Nanobody design against an Actinomycetes methyltransferase type 12 domain-containing protein

Target, possibly a single domain of the protein: MGARVVPARVRFAAGLVVTSPADRVLEVGCGPGAAAELICPRLRTGSLLAVDRSAVAVRRTTERNAGHVRAGVLRVRRSALADLVLPGGSLDVAFTVNVNLFWTGDPGPELAVLRAALAPGGVLHVLYEGPPPAAVTAGLQRHGWTVAPVSGTGGAGVTARPDAGGSADHRTP

Starting nanobody, numbered sequentially along its chain: QVQLVESGGGLVQVGGSLRLSCVVSGSIDDTYTMGWYRQAPGKRREMVADIDYIDIAYYAGSVKGRFTISRDNAKKTSYLQMNNVKPEDTGVYYCRLDEDKGYWGQGTQVTVSS

All structures and binding effects here come from computation, not measurement.

Step 1. What does Y58K, in the binder's CDR2, do to the starting design? Prediction: It greatly diminishes binding. Y58 rests against R75 on a target strand, and with lysine there the model cannot place the binder reliably. Lysine removes the aromatic face and brings a positive charge toward an arginine, and either could be costly. The starting design remains the baseline.

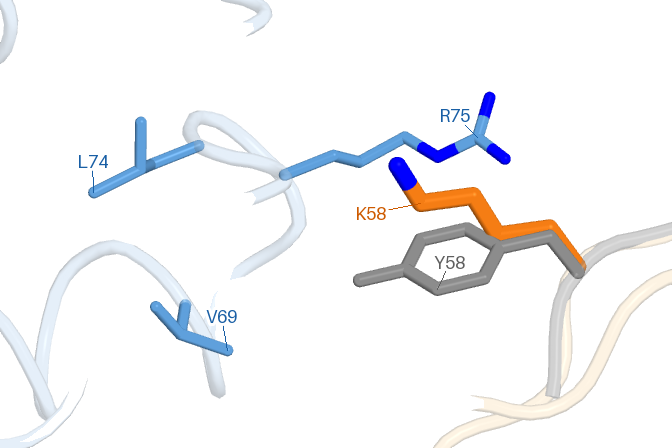
Y58K overlaid on the earlier pose near target V69, L74 and R75, with old side chains gray, new ones orange and target residues blue throughout the close-ups. Only one of the repeated predictions is pictured each time, with dashes for its possible hydrogen bonds; only those that persist from model to model count as bonds in the text.

Step 2. How does the binder respond to I56Q in CDR2 together with D98T in CDR3? Prediction: The pair gives a large boost to binding. I56 only packed against target V69 and R70. Q56 packs against V69 and R75, hydrogen-bonds to the backbone of V69 and L74, and bonds to R77 through both its side chain and its backbone. D98 lay against target R77, whereas T98 hydrogen-bonds to the backbone of R78 and touches S79.

The binder also shifts. Its D29 trades a salt bridge with target R59 for one with R78, its T31 gains a hydrogen bond to R78, and its T33 meets R77. Binder D50 and E99 lose their salt bridges to target R75 and R78, respectively. The new hydrogen bonds probably outweigh these losses, though neither replacement can be credited alone. Both enter the baseline.

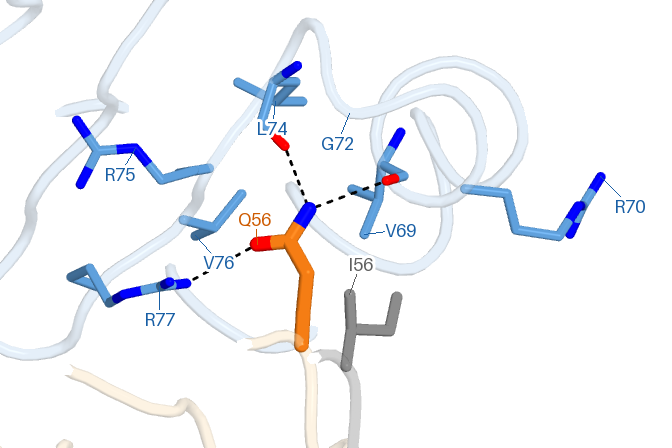
I56Q with target V69, R70, G72 and L74 through R77.

Step 3. What follows from combining T31D and T33A in CDR1? Prediction: Binding is sharply diminished. In the baseline, T31 packs against A55 and R59 on a target helix and hydrogen-bonds to R78, while T33 lies against R77 and bonds to the backbone of R78. The variant has no dependable docking. Aspartate changes the shape and charge at one site and alanine removes the hydroxyl at the other, but their effects cannot be separated. Both threonines stay.

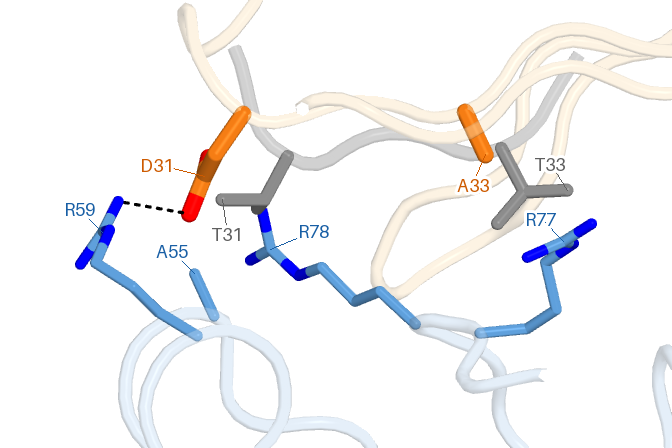
T31D and T33A with target A55, R59, R77 and R78.

Step 4. What is the effect of D52Y in CDR2? Prediction: Expect binding to be greatly diminished. D52 sits against target R77 and forms a salt bridge with it, and the tyrosine variant's position on the target is uncertain. A ring can stack on arginine, but here that apparently cannot substitute for a compact negative charge. The baseline keeps D52.

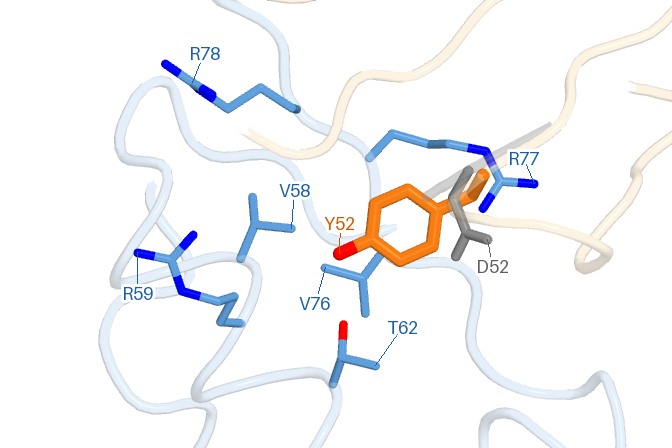
D52Y overlaid on the earlier pose, with target V58, R59, T62 and V76 through R78.

Step 5. How does D100W, in CDR3, fare? Prediction: Tryptophan diminishes binding by a wide margin. D100 only grazes target R53, R78, A80 and D83, yet the variant yields no trustworthy complex. Such light contacts do not explain the size of the loss. Possibly the negative charge matters near the arginines, or the large ring disturbs the loop. D100 is retained.

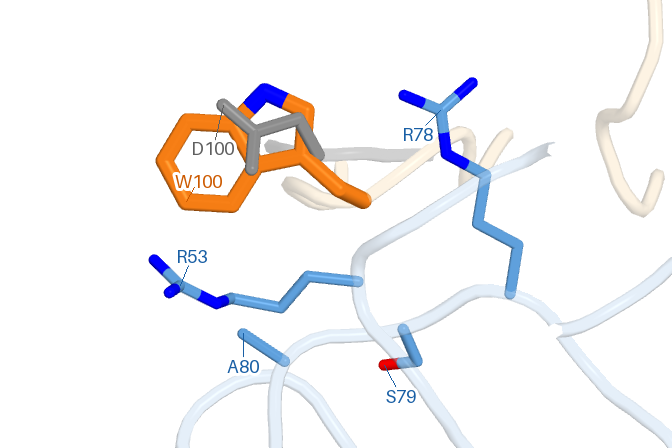
D100W with target R53, R78, S79 and A80.

Step 6. What happens with D52S in CDR2 plus T98L in CDR3? Prediction: Together they strongly diminish binding, leaving the binder's placement unresolved. Serine cannot reproduce the salt bridge from D52 to target R77. Leucine lacks the hydroxyl of T98, the residue that bonds to the target's R78 backbone and touches S79. Either loss could be responsible, and neither replacement is kept.

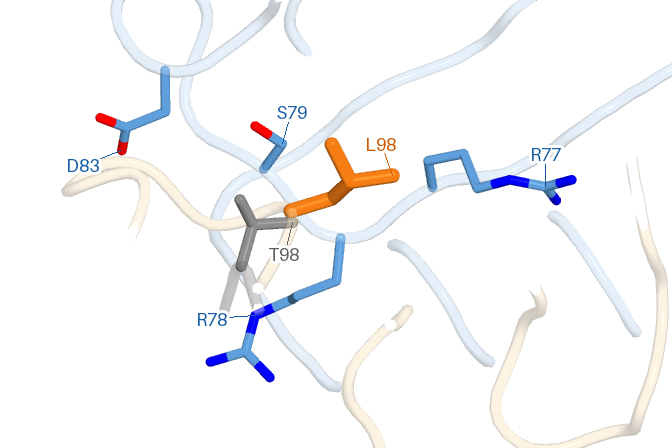
T98L overlaid on the earlier pose, with target R77, R78, S79 and D83.

Step 7. Does T33S, in CDR1, change binding? Prediction: Yes, it diminishes binding substantially. T33 packs against target R77 and hydrogen-bonds to the R78 backbone, but no reliable arrangement emerges with serine. Since serine retains a hydroxyl, the missing methyl group may be what supplies the packing or orients the bond. The alanine in step 3 also lacked that group. T33 stays.

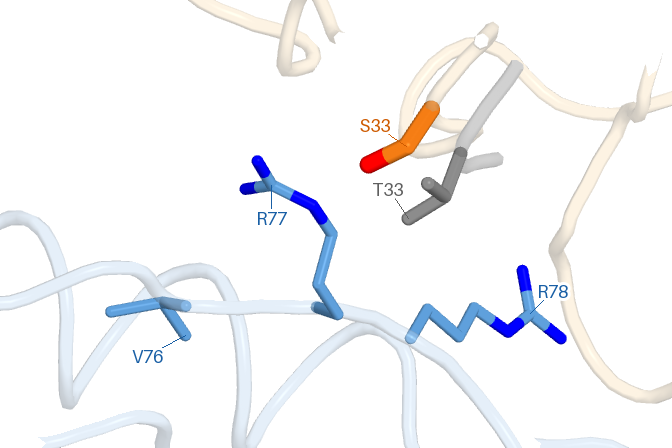
T33S with target V76, R77 and R78.

Step 8. What do E99I and D100K do together in CDR3? Prediction: A steep drop in binding follows. E99 lies against target R78, and D100 brushes R53, R78, A80 and D83. With both replaced, the model finds no convincing fit. Exchanging two acids for a hydrophobic residue and a base plausibly sets the loop at odds with the nearby arginines, although the share of each is unknown. The baseline is unchanged.

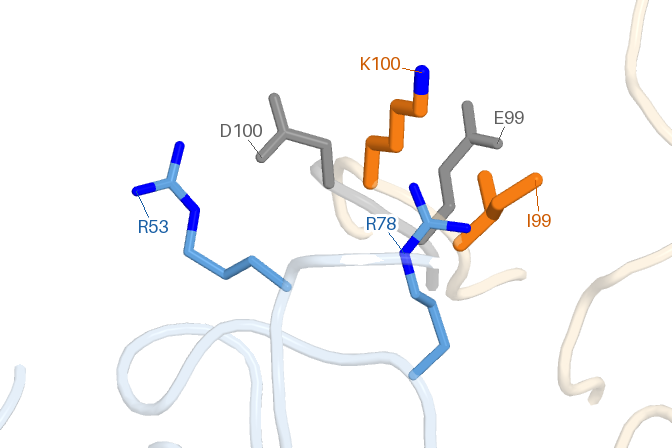
E99I and D100K overlaid on the earlier pose, with target R53 and R78.

Step 9. Where does D52F, in CDR2, leave the design? Prediction: Its binding is heavily diminished, and its docking is in doubt. Phenylalanine, like tyrosine in step 4, puts a neutral ring where D52 paired with target R77. The shared result suggests that the trouble is lost charge or added bulk, rather than tyrosine's hydroxyl. Aspartate remains.

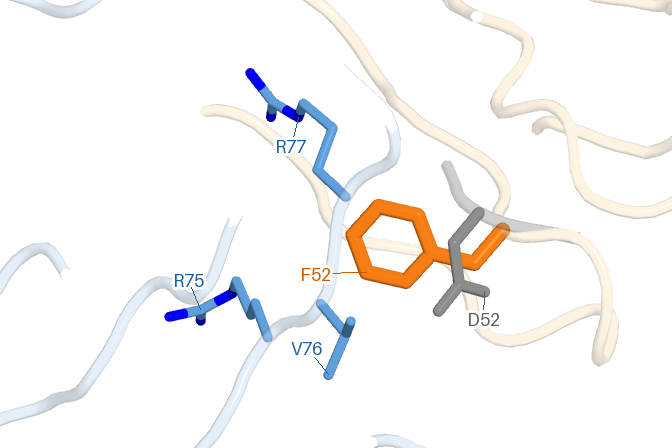
D52F with target R75, V76 and R77.

Step 10. What comes of T31L in CDR1? Prediction: This replacement greatly diminishes binding. T31 combines packing on target A55 and R59 with a hydrogen bond to R78, and the leucine variant cannot be positioned with confidence. Leucine is larger and has no polar group for that bond. The site seems to suit a small, branched side chain with a hydroxyl, so T31 is kept.

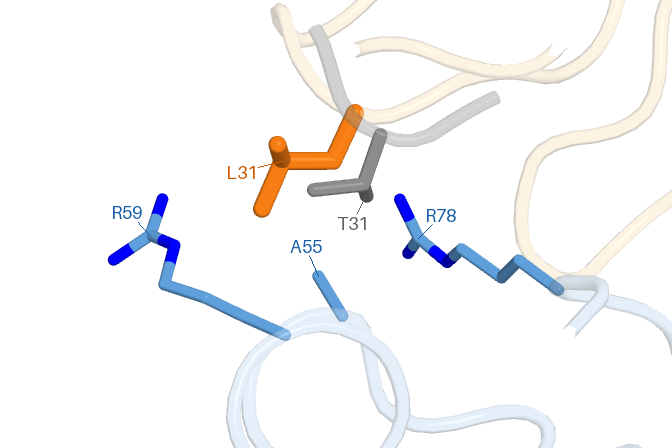
T31L with target A55, R59 and R78.

Step 11. How does Y58F, in CDR2, compare with the baseline? Prediction: It boosts binding. F58 packs against target R75 just as Y58 did, so the contacts do not account for the gain. Taken with the lysine in step 1, the result suggests that the ring is useful against this arginine and the hydroxyl is dispensable. Y58F joins the baseline.

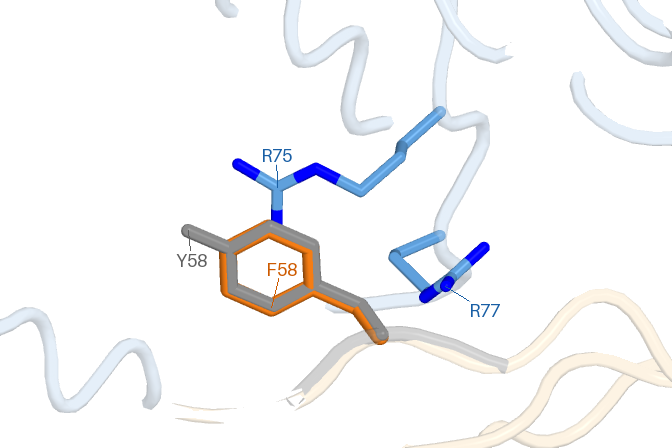
Y58F with target R75 and R77.

Step 12. What does Q56Y do in CDR2? Prediction: Tyrosine diminishes binding severely, and no well-defined complex results. Q56 hydrogen-bonds to target R77 and to the backbone of V69 and L74, while packing against V69 and R75. Its slender amide can both donate and accept hydrogen bonds, in a geometry that a bulky phenol is unlikely to match. Q56 stays.

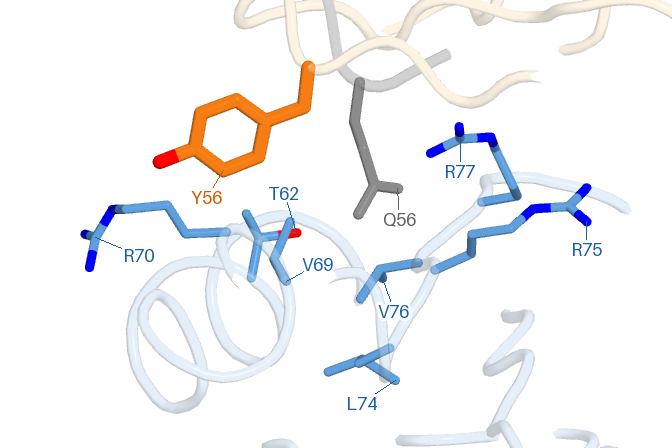
Q56Y with target T62, V69, R70 and L74 through R77.

Step 13. What is the outcome of R96K in CDR3? Prediction: Binding is diminished. R96 forms both a salt bridge with target D83 and a hydrogen bond to its backbone. K96 keeps the backbone bond but loses the salt bridge. Arginine's broad guanidinium group can probably reach both partners at once, where lysine's single amine cannot. The baseline retains R96.

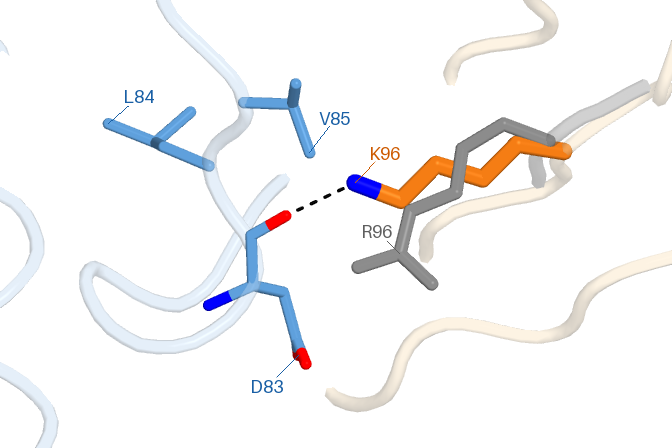
R96K with target D83, L84 and V85.

Step 14. How does the design respond to D50R in CDR2? Prediction: The change strongly diminishes binding. D50 packs against target R77 and forms a salt bridge with it, whereas the arginine variant has no credible placement. A longer, positive side chain would be expected to crowd and repel R77 and nearby R75. D50 is kept.

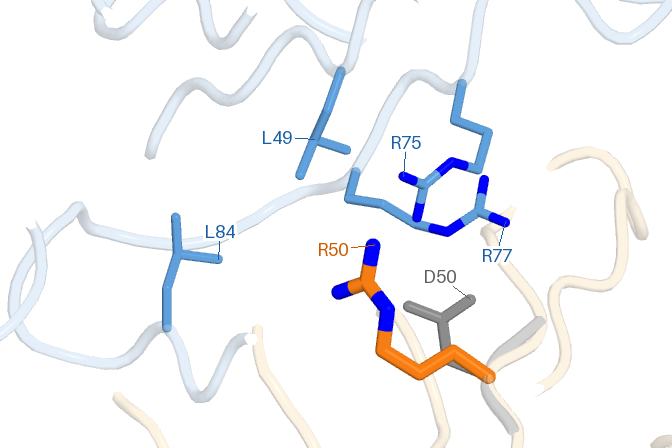
D50R overlaid on the earlier pose, with target L49, R75, R77 and L84.

Step 15. What results from Q56W and F58D together in CDR2? Prediction: The combination leaves binding far weaker and the docking unsettled. Tryptophan removes the amide with which Q56 bonds to target V69, L74 and R77, and aspartate removes the ring lying on R75. An acid might seem a natural partner for R75, but this pair cannot show how F58D would act alone. Both are set aside.

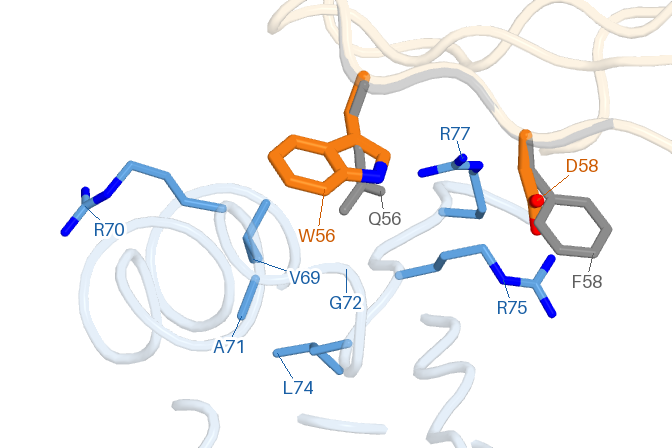
Q56W and F58D overlaid on the earlier pose, with target V69 through G72, L74, R75 and R77.

Step 16. What effect does E99D have in CDR3? Prediction: Aspartate boosts binding. D99 lies against target R78 as E99 did, keeping the negative charge on a shorter side chain. Elsewhere, binder D29 regains its salt bridge with target R59. A small adjustment in fit may therefore explain the gain better than the local contact does. E99D is carried into the baseline.

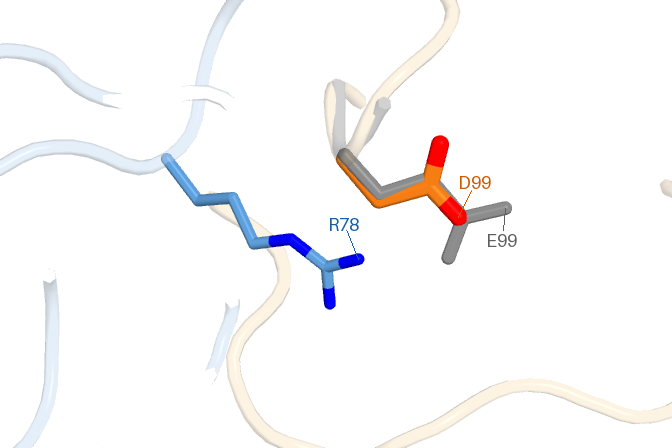
E99D with target R78.

Step 17. What effect does D50E have in CDR2? Prediction: Glutamate diminishes binding considerably. D50 packed against target R77 and paired with its charge, while E50 forms salt bridges with both R75 and R77. However, binder D52 loses its packing and salt bridge with R77, and binder D29 loses its bridge to R59. The extra length appears to gain a local partner at the expense of the wider network. D50 stays.

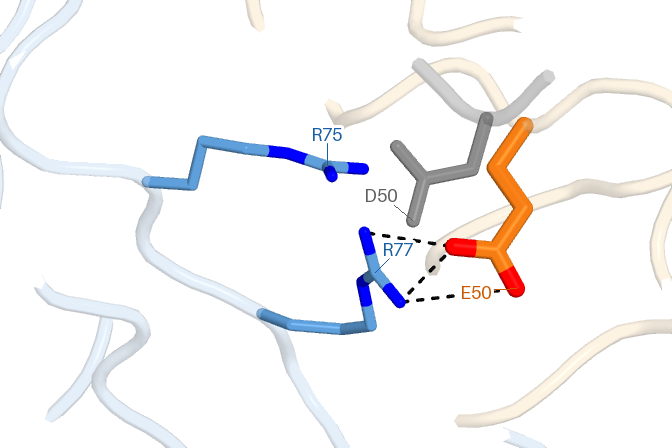
D50E with target R75 and R77.

Step 18. How do D52N and F58R fare together in CDR2? Prediction: They greatly diminish binding, and the model offers no firm placement. Asparagine preserves the size of D52 but not the charge that pairs with target R77. Arginine replaces the ring on target R75 with a like charge. Both explanations fit earlier steps at these positions, but neither is isolated here. The baseline stands.

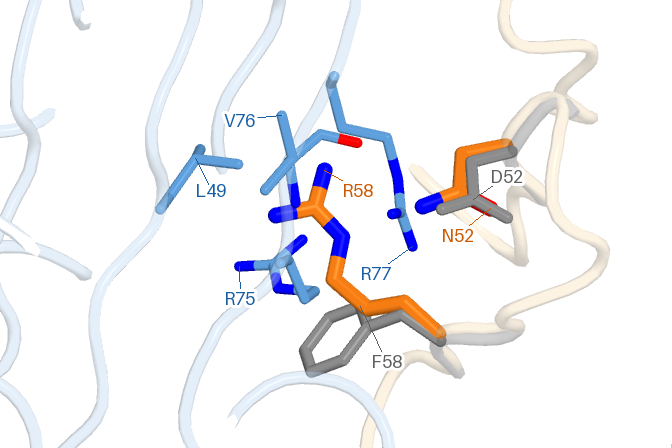
D52N and F58R overlaid on the earlier pose, with target L49 and R75 through R77.

The best design overall carries I56Q, Y58F, D98T and E99D. It has a confidently modelled interface and is predicted to bind far better than the starting nanobody.

Final sequence: QVQLVESGGGLVQVGGSLRLSCVVSGSIDDTYTMGWYRQAPGKRREMVADIDYIDQAFYAGSVKGRFTISRDNAKKTSYLQMNNVKPEDTGVYYCRLTDDKGYWGQGTQVTVSS

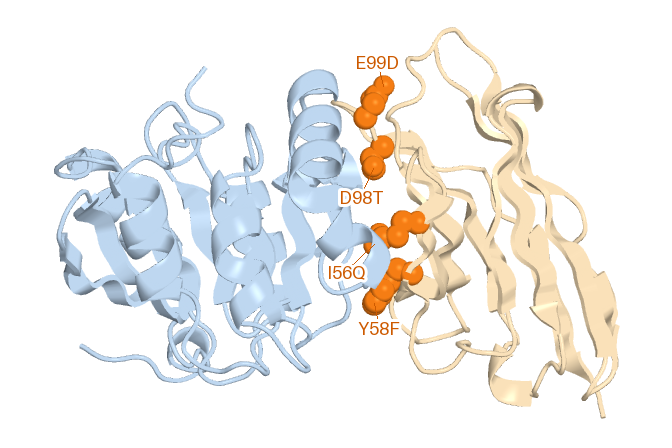
The final complex, with the target pale blue, the binder pale orange and the side chains that differ from the start as orange spheres.

What does this target want from a binder? The predictions favor short acids and precisely placed hydrogen bonds along its arginine-rich strand, L74 to R78, and the neighboring helix. Binder D50 and D52 pair with target R77, D29 pairs with R59 and R78, and D30 pairs with R59. Binder D99 and D100 lie against target R78 and R53, respectively. Glutamine at binder position 56 and threonines at 33 and 98 bond to the target's backbone, while threonine at 31 bonds to R78.

Around this core, the predictions favor phenylalanine at binder position 58 against target R75, and arginine at 96 against the acidic D83. Binder Y53 and I54 cover target V58, R59 and T62, and framework Y37 and W104 cover V85, though none of these binder residues was varied.

The predictions argue against positive charges facing the target's arginines and against bulky replacements at binder positions 31, 52, 56 and 100. They also discourage T33S, D50E and R96K, which suggests that side-chain shape and reach matter here even when the chemistry is conserved.